# Side-chain preferences of a minibinder against a Deefgea DUF4234 protein

The binder covers a largely helical surface of the DUF4234 domain-containing protein from Deefgea, where aromatic and aliphatic side chains are interspersed with a few polar groups and accessible stretches of backbone. It is a 94-residue minibinder that meets this surface with its second and third helices. All structures and outcomes described here are computed, and none has been checked by experiment.

Target sequence: MDRKEIITLMKSQSTWRLYFFSMFSLGIYTAYYIQQQSQKLAQIPNMPPISSNFINSTIAAYGLGAAFTVASFFVPPEHTINLTSTAFALISNVMALLWAFQMRQRLNTRLELSPKYADWFHGGWTFLFTALYINYKINQLHADQDLGIAS

Starting binder sequence: MIEELRKIYKELEKEVEKEKGKMSEFQKYFAEKLLQKLKNSIDQLEKLIKEAEKEKGKPNNSPLIIIIQAFLPHILYQIFQLIFFLIIIEKINN

Backbone model:
């Protein structure tokens, strides 16, 4: 699989769509995106797959977070359900962070990206924006190859 | 950063109060819950930042930085949920 085929495979959606669907689904759409992109990654030859246990745990964390968030609308503010919903939201965000760095490492290595070129997945942006940055960067690489800028 | 988040909270609280006359009882309850969740998240983040500052001179604070980073997307979701709720209330009544 060459560079152009990998970027086209990983291309998914507008980063704004990803953000707003995640917000209105209480984070569940991010779990779907992580699963979808990890499945695509597994189709690439010579690409280390992301652990199925990690992906399933991420889905479980987002699902439990959404469930407790819904439940939290029916209890007083001091109730334990509010703390539990926040805890799972934070766990989910940490798992998305870990996923984003795994994607960054795999894509930088497989596509032979370098800090010298504009096409490198930046570690700082990955830390700040996690899945949103991963999606944004894939979209940028896809747009660049359509314009004939990327080799 | 905490000061900017509290300013945003105060503006959202003010906008919710301004629009309360247009809201049903369920919509008022939902708006108050969203404000409460945002305030609690900002308070929890402030507490974590103050705990991190007490451990100054200790370079082993990576778990705290990760937890603080995880709070920001959570707070941003809450802010935009309030903004979109207020937009929806205005559109329904216009």
């Amino acid at each position: 699989m060459d560079r152009k085929e990998i970027i086209t495979l990983m291309k998914s959606q507008s980063t704004w769509r990803l953000y707003f669907f995640s917000m209105f689904s209480l984070g569940i759409y991010t779990a779907y995106y992580i699963q979808q992109q990890s499945q695509k990654l597994a189709q690439i030859p010579n690409m280390p797959p992301i652990s199925s246990n990690f992906i399933n745990s991420t889905i479980a964390a987002y699902g439990l977070g959404a469930a407790f968030t819904v439940a939290s609308f029916f209890v007083p503010p001091e109730h334990t359900i509010n703390l539990t919903s926040t805890a799972f939201a934070l766990i989910s965000n940490v798992m998305a962070l870990l996923w984003a760095f795994q994607m960054r490492q795999r894509l930088n290595t497989r596509l032979e990206l370098s800090p010298k070129y504009a096409d490198w997945f930046h570690g700082g942006w990955t830390f700040l924006f996690t899945a949103l940055y991963i999606n944004y960067k894939i979209n940028q690489l896809h747009a660049d190859q359509d314009l004939g800028i990327a080799s | 950063m905490i000061e900017e988040l509290r300013k945003i909270y105060k503006e959202l609280e003010k906008e919710v109060e301004k629009e309360k006359g247009k809201m049903s009882e369920f919509q008022k309850y939902f708006a108050e819950k969203l404000l409460q969740k945002l305030k609690n998240s900002i308070d929890q983040l402030e507490k974590l930042i103050k705990e991190a500052e007490k451990e100054k001179g200790k370079p082993n604070n990576s778990p705290l930085i990760i937890i603080i980073q995880a709070f920001l997307p959570h707070i941003l979701y809450q802010i935009f949920q309030l903004i979109f709720f207020l937009i929806i209330i205005e559109k329904i009544n216009n």

Initially, binder helix 2 lies around target F73, while helix 3 runs from target F127, past L90 and N93, to a patch around Y19 and M23. Each round mutates the working design, the best so far, and is judged against it.

## 1. Y77M

Y77M, in helix 3, is predicted to be helpful and enters the working design. The tyrosine rests against target Y19, S22 and M23, and methionine keeps the contacts with Y19 and M23. A flexible, nonpolar chain may settle between these two hydrophobic neighbours more easily than a rigid ring.

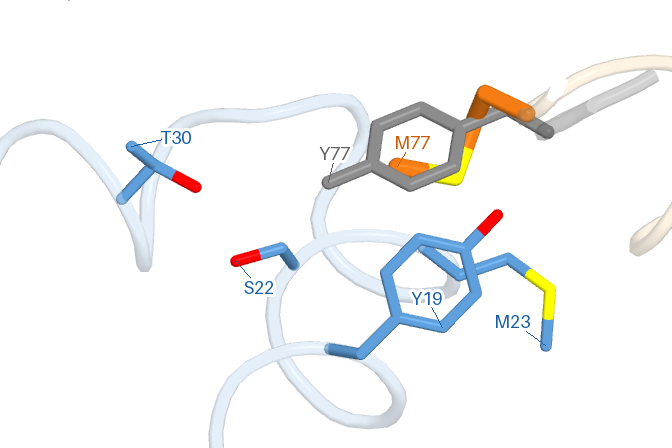
Binder mutation Y77M, with the old side chain in gray, the new one in orange, and target Y19, S22, M23 and T30 in blue. Here and below, any dashes link polar atoms that lie close in one sampled model; the text follows the consensus of the predictions, so the two can differ.

## 2. P73I

With P73I, computed binding goes down sharply, and the mutation is set aside. The proline, in helix 3, only grazes target N93, and the variant cannot be placed reliably on the target. Removing a proline often favors a helix, and there are no new contacts to explain the loss.

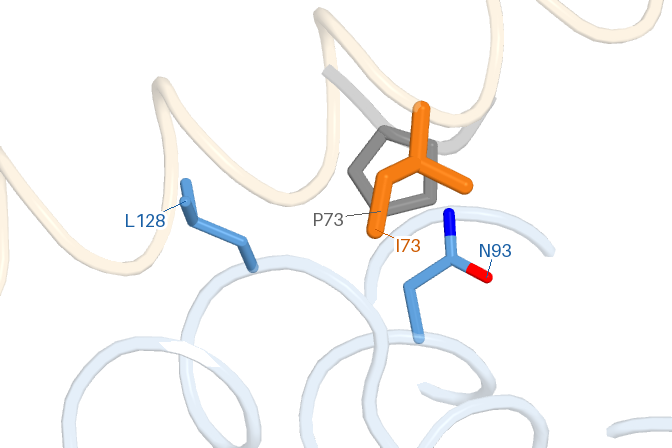
Binder mutation P73I near target N93 and L128.

## 3. K33R

K33R, in helix 2, comes out ahead in the prediction and is kept. Lysine lies against target F73 and hydrogen-bonds to the backbone of V75. Arginine retains F73, reaches target P77, and hydrogen-bonds to N82 and the backbone of S72; binder K37 also picks up a bond to N82. The broad guanidinium group probably suits this site because it can serve several acceptors at once.

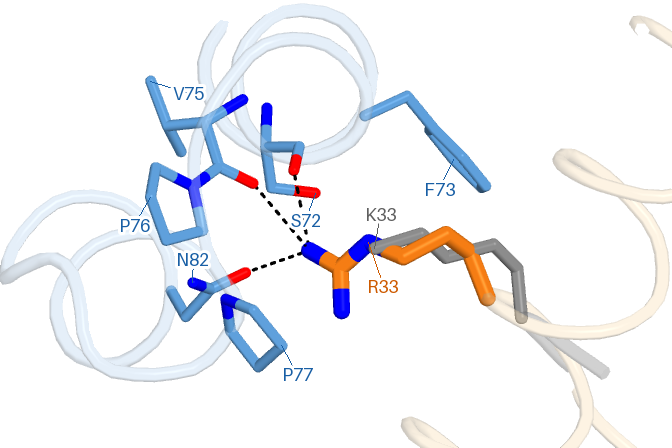
Binder mutation K33R among target S72, F73, V75, P77 and N82.

## 4. Q69H+P73I

Predicted binding is improved by Q69H+P73I, and both helix 3 mutations are carried forward. Histidine preserves the glutamine's packing and backbone hydrogen bond with target F127 and adds contact with L128. Isoleucine sits against target N93, which proline hardly reaches. Elsewhere, binder Q81 gains a bond to the target M23 backbone, while binder L34 and M77 lose contact with target F73 and S22, respectively.

The contrast with round 2 suggests that P73I depends on its surroundings, although both H69 and R33 are new since then.

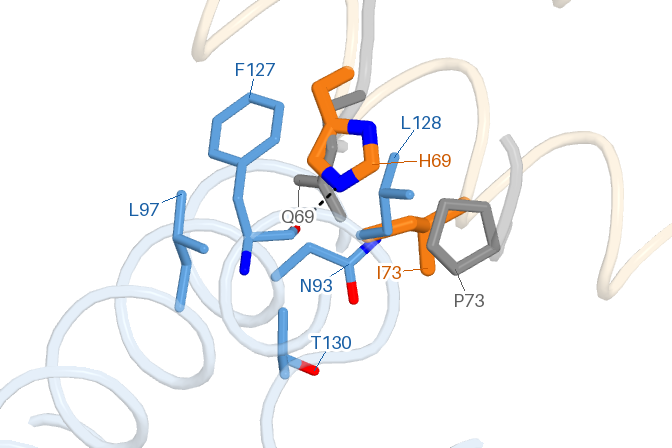
Binder mutations Q69H+P73I beside target N93, L97, F127, L128 and T130.

## 5. H74N

H74N gives a far poorer predicted binder and is discarded. The histidine, midway along helix 3, contacts target A89, whereas the asparagine variant has no dependable binding mode. A shorter, more polar side chain may be unable to cover the small alanine.

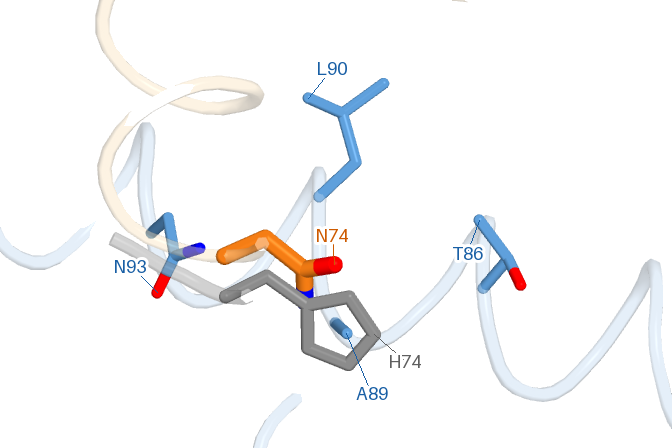
Binder mutation H74N facing target T86, A89, L90 and N93.

## 6. A70K

A70K is predicted to be very harmful, so alanine stays. This helix 3 residue sits against target L90, with its backbone hydrogen-bonded to N93. The lysine variant yields no trustworthy complex, plausibly because the helices approach too closely here to admit a long, charged chain.

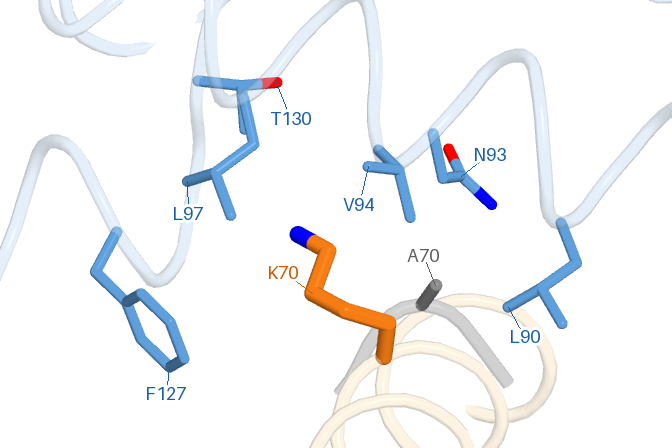
Binder mutation A70K near target L90, N93, V94 and L97.

## 7. I66T

I66T, early in helix 3, comes out far behind in the prediction and is dropped. Both residues touch target V94, but farther along the helix binder M77 loses target Y19 and binder Q81 loses its bond to the M23 backbone. The smaller, polar threonine may be a worse partner for valine and let the helix shift.

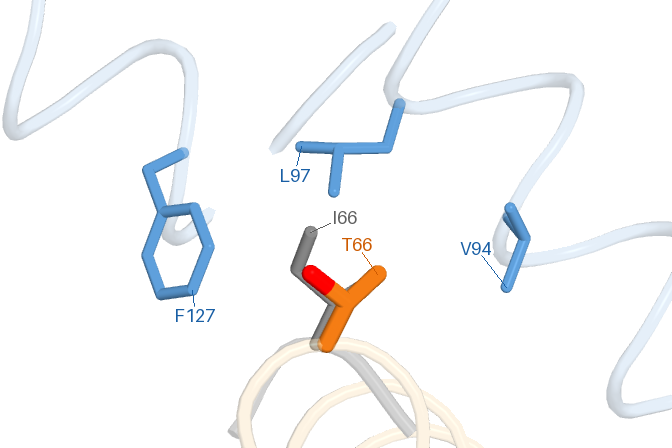
Binder mutation I66T beside target V94, L97 and F127.

## 8. E19Q+F26I+N61Y

Computed binding goes up with E19Q+F26I+N61Y, and all three join the working design. They lie in binder helices 1, 2 and 3, respectively, and none makes a persistent target contact before or after. An effect on the binder's own fold is conceivable, but the contacts do not explain the gain, and no single mutation can be credited.

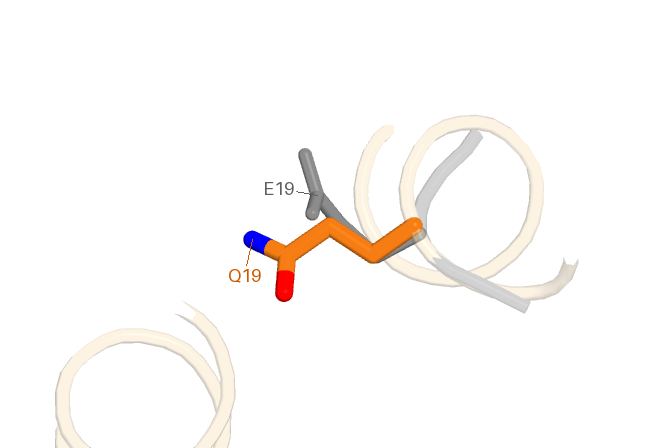
Binder mutation E19Q, with no target residue near enough to be drawn.

## 9. I73P

The reversion I73P reduces predicted binding, so isoleucine is retained. Proline again scarcely reaches target N93. Binder R33 and H69 lose hydrogen bonds that the working design makes to the backbones of target V75 and L128, although binder L34 regains target F73. This comparison isolates a benefit of isoleucine in the present background, perhaps through fuller packing or a more regular helix 3.

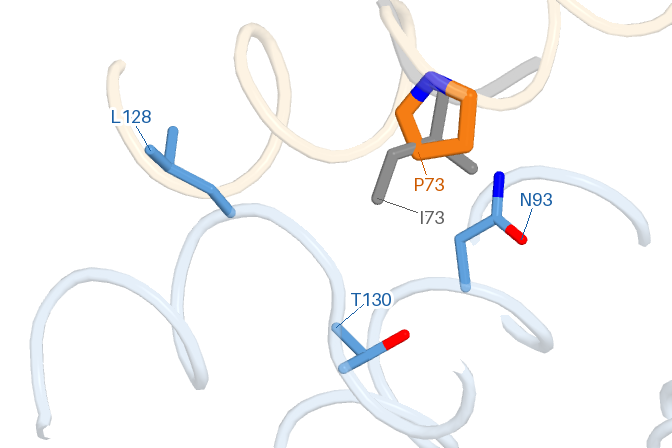
Binder mutation I73P near target N93, L128 and T130.

## 10. F30I+Q81L

F30I+Q81L is a poorer predicted binder and is not adopted. In helix 2, isoleucine gives up most of the phenylalanine's contact with target F73. In helix 3, leucine touches target M23 and F24 but cannot reproduce the glutamine's bond to the M23 backbone. Binder H69 also loses its bond to target L128. Lost aromatic packing, lost hydrogen bonding or both could be responsible.

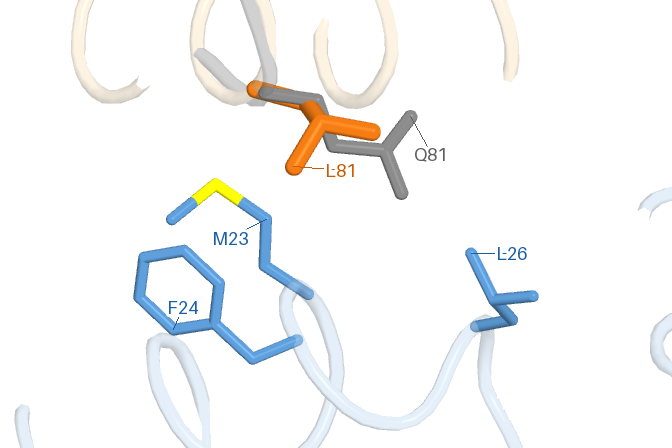
Binder mutation Q81L beside target M23, F24 and L26.

## 11. R33H+F71Y+I88L

Predicted binding is greatly reduced by R33H+F71Y+I88L, and none of the three is kept. In helix 2, histidine retains the bond to target S72 and touches F73, P76 and P77, but lacks arginine's bonds to V75 and N82. Binder K37 loses target F73 and N82, while binder L34 gains F73.

In helix 3, tyrosine contacts target T86 and L90 as phenylalanine does, leucine loses the isoleucine's contact with target F24, and binder H69 no longer bonds to L128. The thinner hydrogen-bond network is a plausible cause, but the three effects cannot be separated.

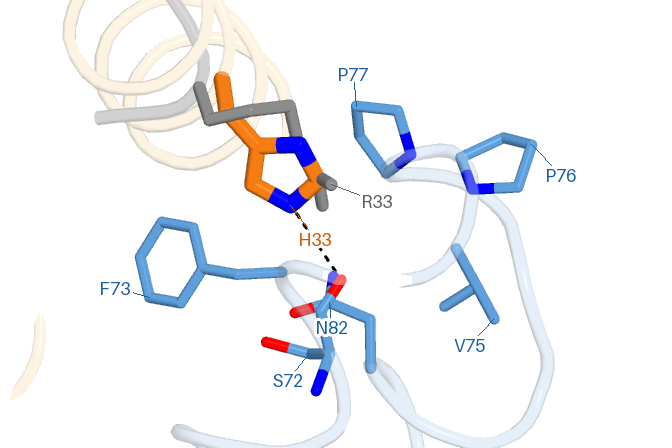
Binder mutation R33H among target S72, F73, V75, P76, P77 and N82.

## 12. F80Y

F80Y, in helix 3, is predicted to be strongly harmful and is rejected. Either ring lies against target Y19, but with tyrosine, binder M77 loses Y19 and binder H69 loses its bond to target L128, while binder L34 gains target F73. The added hydroxyl finds no hydrogen-bond partner on the target and may disturb this mostly nonpolar patch.

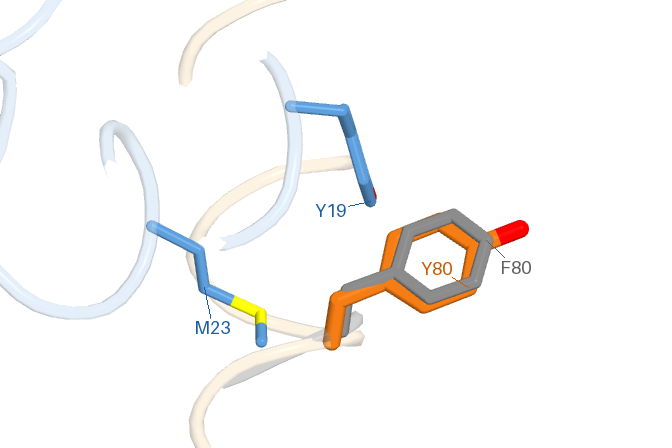
Binder mutation F80Y next to target Y19 and M23.

## 13. K37F+Q81S

Computed binding goes down steeply with K37F+Q81S, and the working design stands. Binder K37, in helix 2, bonds to target S72 and N82 and lies along F73; binder Q81, in helix 3, touches target M23 and bonds to its backbone. The variant's placement is too uncertain to assign contacts. Phenylalanine cannot donate those bonds and serine may be too short, so both helices could lose a polar anchor.

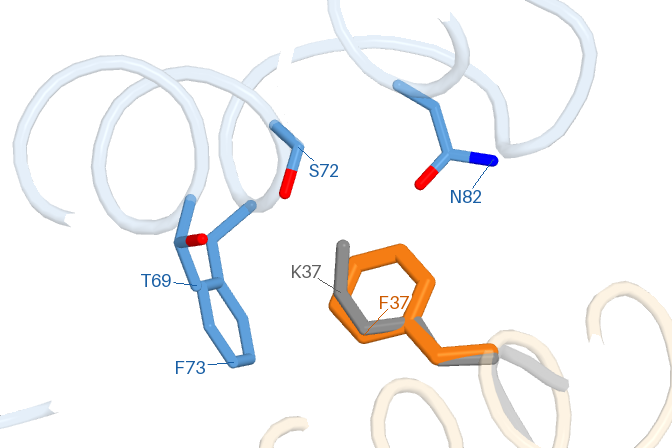
Binder mutation K37F near target T69, S72, F73 and N82.

## 14. K37P+F71E

K37P+F71E comes out far behind in the prediction and is abandoned. No reliable complex emerges, so any explanation rests on the former contacts. Proline removes the amine that bonds to target S72 and N82 and may bend helix 2. Glutamate puts a charge on helix 3 where phenylalanine covers target T86 and L90. Either change might suffice.

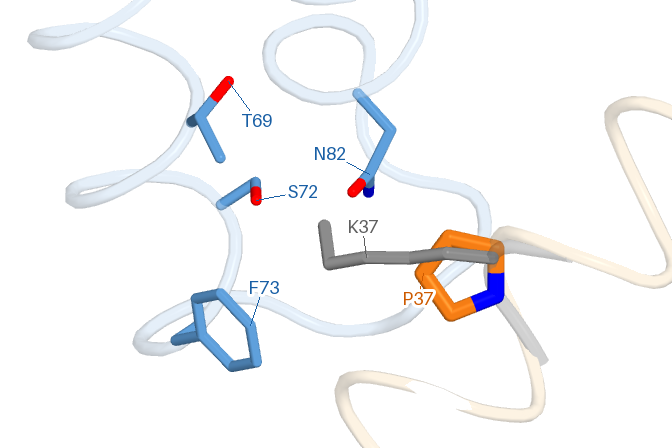
Binder mutation K37P, with the variant laid onto the earlier design's pose, near target T69, S72, F73 and N82.

## 15. R33K+M77F

R33K+M77F is predicted to be harmful, so arginine and methionine remain. Lysine keeps target F73 and the V75 backbone bond but gives up S72, P77 and N82. Phenylalanine touches target S22 as well as Y19 and M23, much like the original tyrosine, and binder L34 regains target F73. The result agrees with rounds 1 and 3, although it does not apportion the loss.

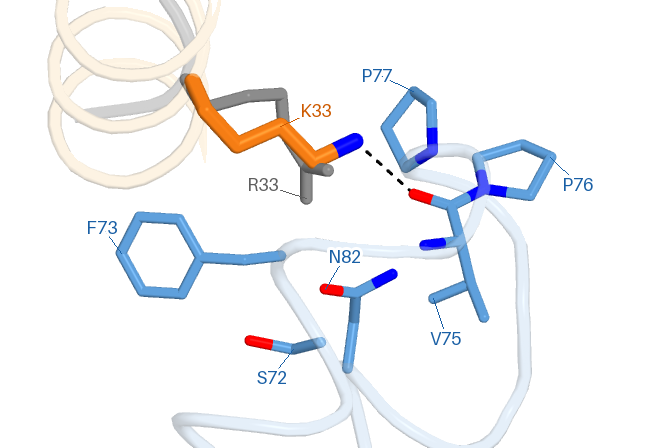
Binder mutation R33K among target S72, F73, V75, P77 and N82.

## 16. H69R+M77Y

H69R+M77Y, both in helix 3, makes a much poorer predicted binder and is discarded. Arginine keeps both interactions with target F127 and reaches L97, but loses L128. Tyrosine touches target M23 and bonds to its backbone, yet leaves Y19. Binder A70, H74 and F80 also lose their interactions with target N93, A89 and Y19, respectively, suggesting that the bulkier pair unseats much of the helix.

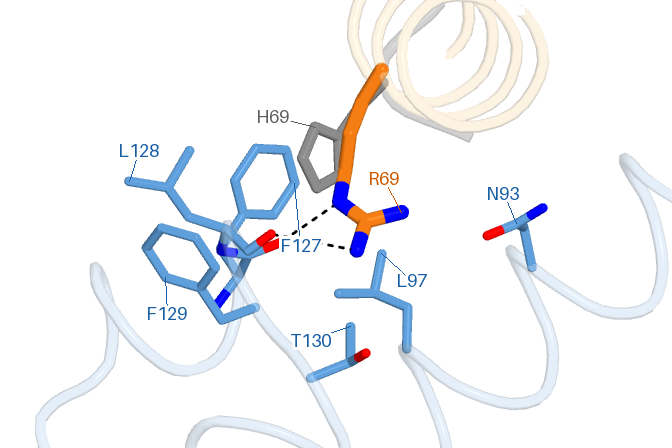
Binder mutation H69R near target N93, L97, F127 and L128.

## 17. I73M

Predicted binding is essentially unchanged by I73M, and the working design keeps isoleucine. Methionine maintains the contact with target N93 and extends to T130 without evident benefit. In this background, the helix 3 position appears to accept either nonpolar chain.

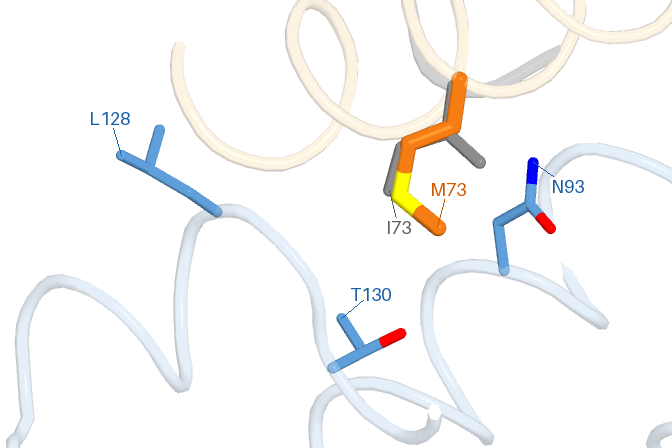
Binder mutation I73M beside target N93, L128 and T130.

## The resulting design and what the target favors

The best design overall is the one reached in round 8, carrying E19Q+F26I+K33R+N61Y+Q69H+P73I+Y77M. It is a far better predicted binder than the starting design, and its interface is modelled with confidence.

Final binder sequence: MIEELRKIYKELEKEVEKQKGKMSEIQKYFAERLLQKLKNSIDQLEKLIKEAEKEKGKPNYSPLIIIIHAFLIHILMQIFQLIFFLIIIEKINN

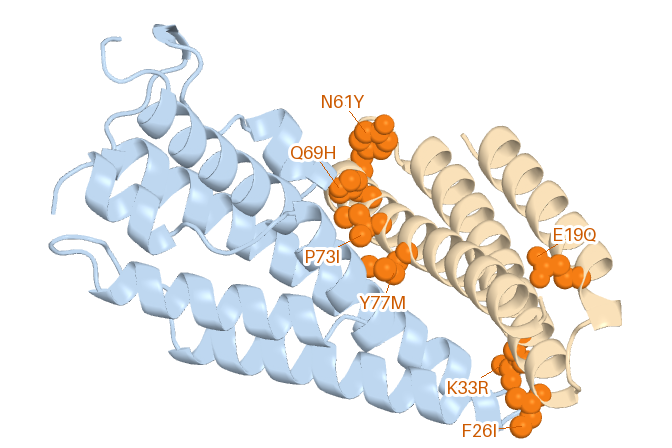
The whole final complex, with the target in pale blue, the binder in pale orange, and side chains that differ from the start as orange spheres.

On binder helix 2, the predictions favor long hydrogen-bond donors, R33 and K37, which flank target F73 and together bond to S72, V75 and N82. Binder Y29, F30 and Q36 complete this site, though their individual contributions are not isolated.

On binder helix 3, they favor closely fitted, mostly nonpolar side chains: I66 against target V94, a small A70 and an aromatic F71 against target L90, and a flexible M77 with F80 against target Y19. Binder H74 is preferred to asparagine over target A89, and isoleucine or methionine suits position 73 in the background containing H69 and R33. Binder H69 and Q81 supply hydrogen bonds to the target backbone, while binder F84 and I88 cover target F20, M23 and F24. Support for positions 37, 69, 71, 81 and 88 comes only from combined mutations, and position 84 is never varied.

The predictions argue against added polarity at binder positions 66 and 80, a long charged chain at 70, and combinations that remove the donors at 33, 37 or 81. An extra contact alone is a poor guide, since binder L34 regains target F73 in several poorer predicted binders. The favored designs keep their hydrogen bonds and close packing along both helices at once.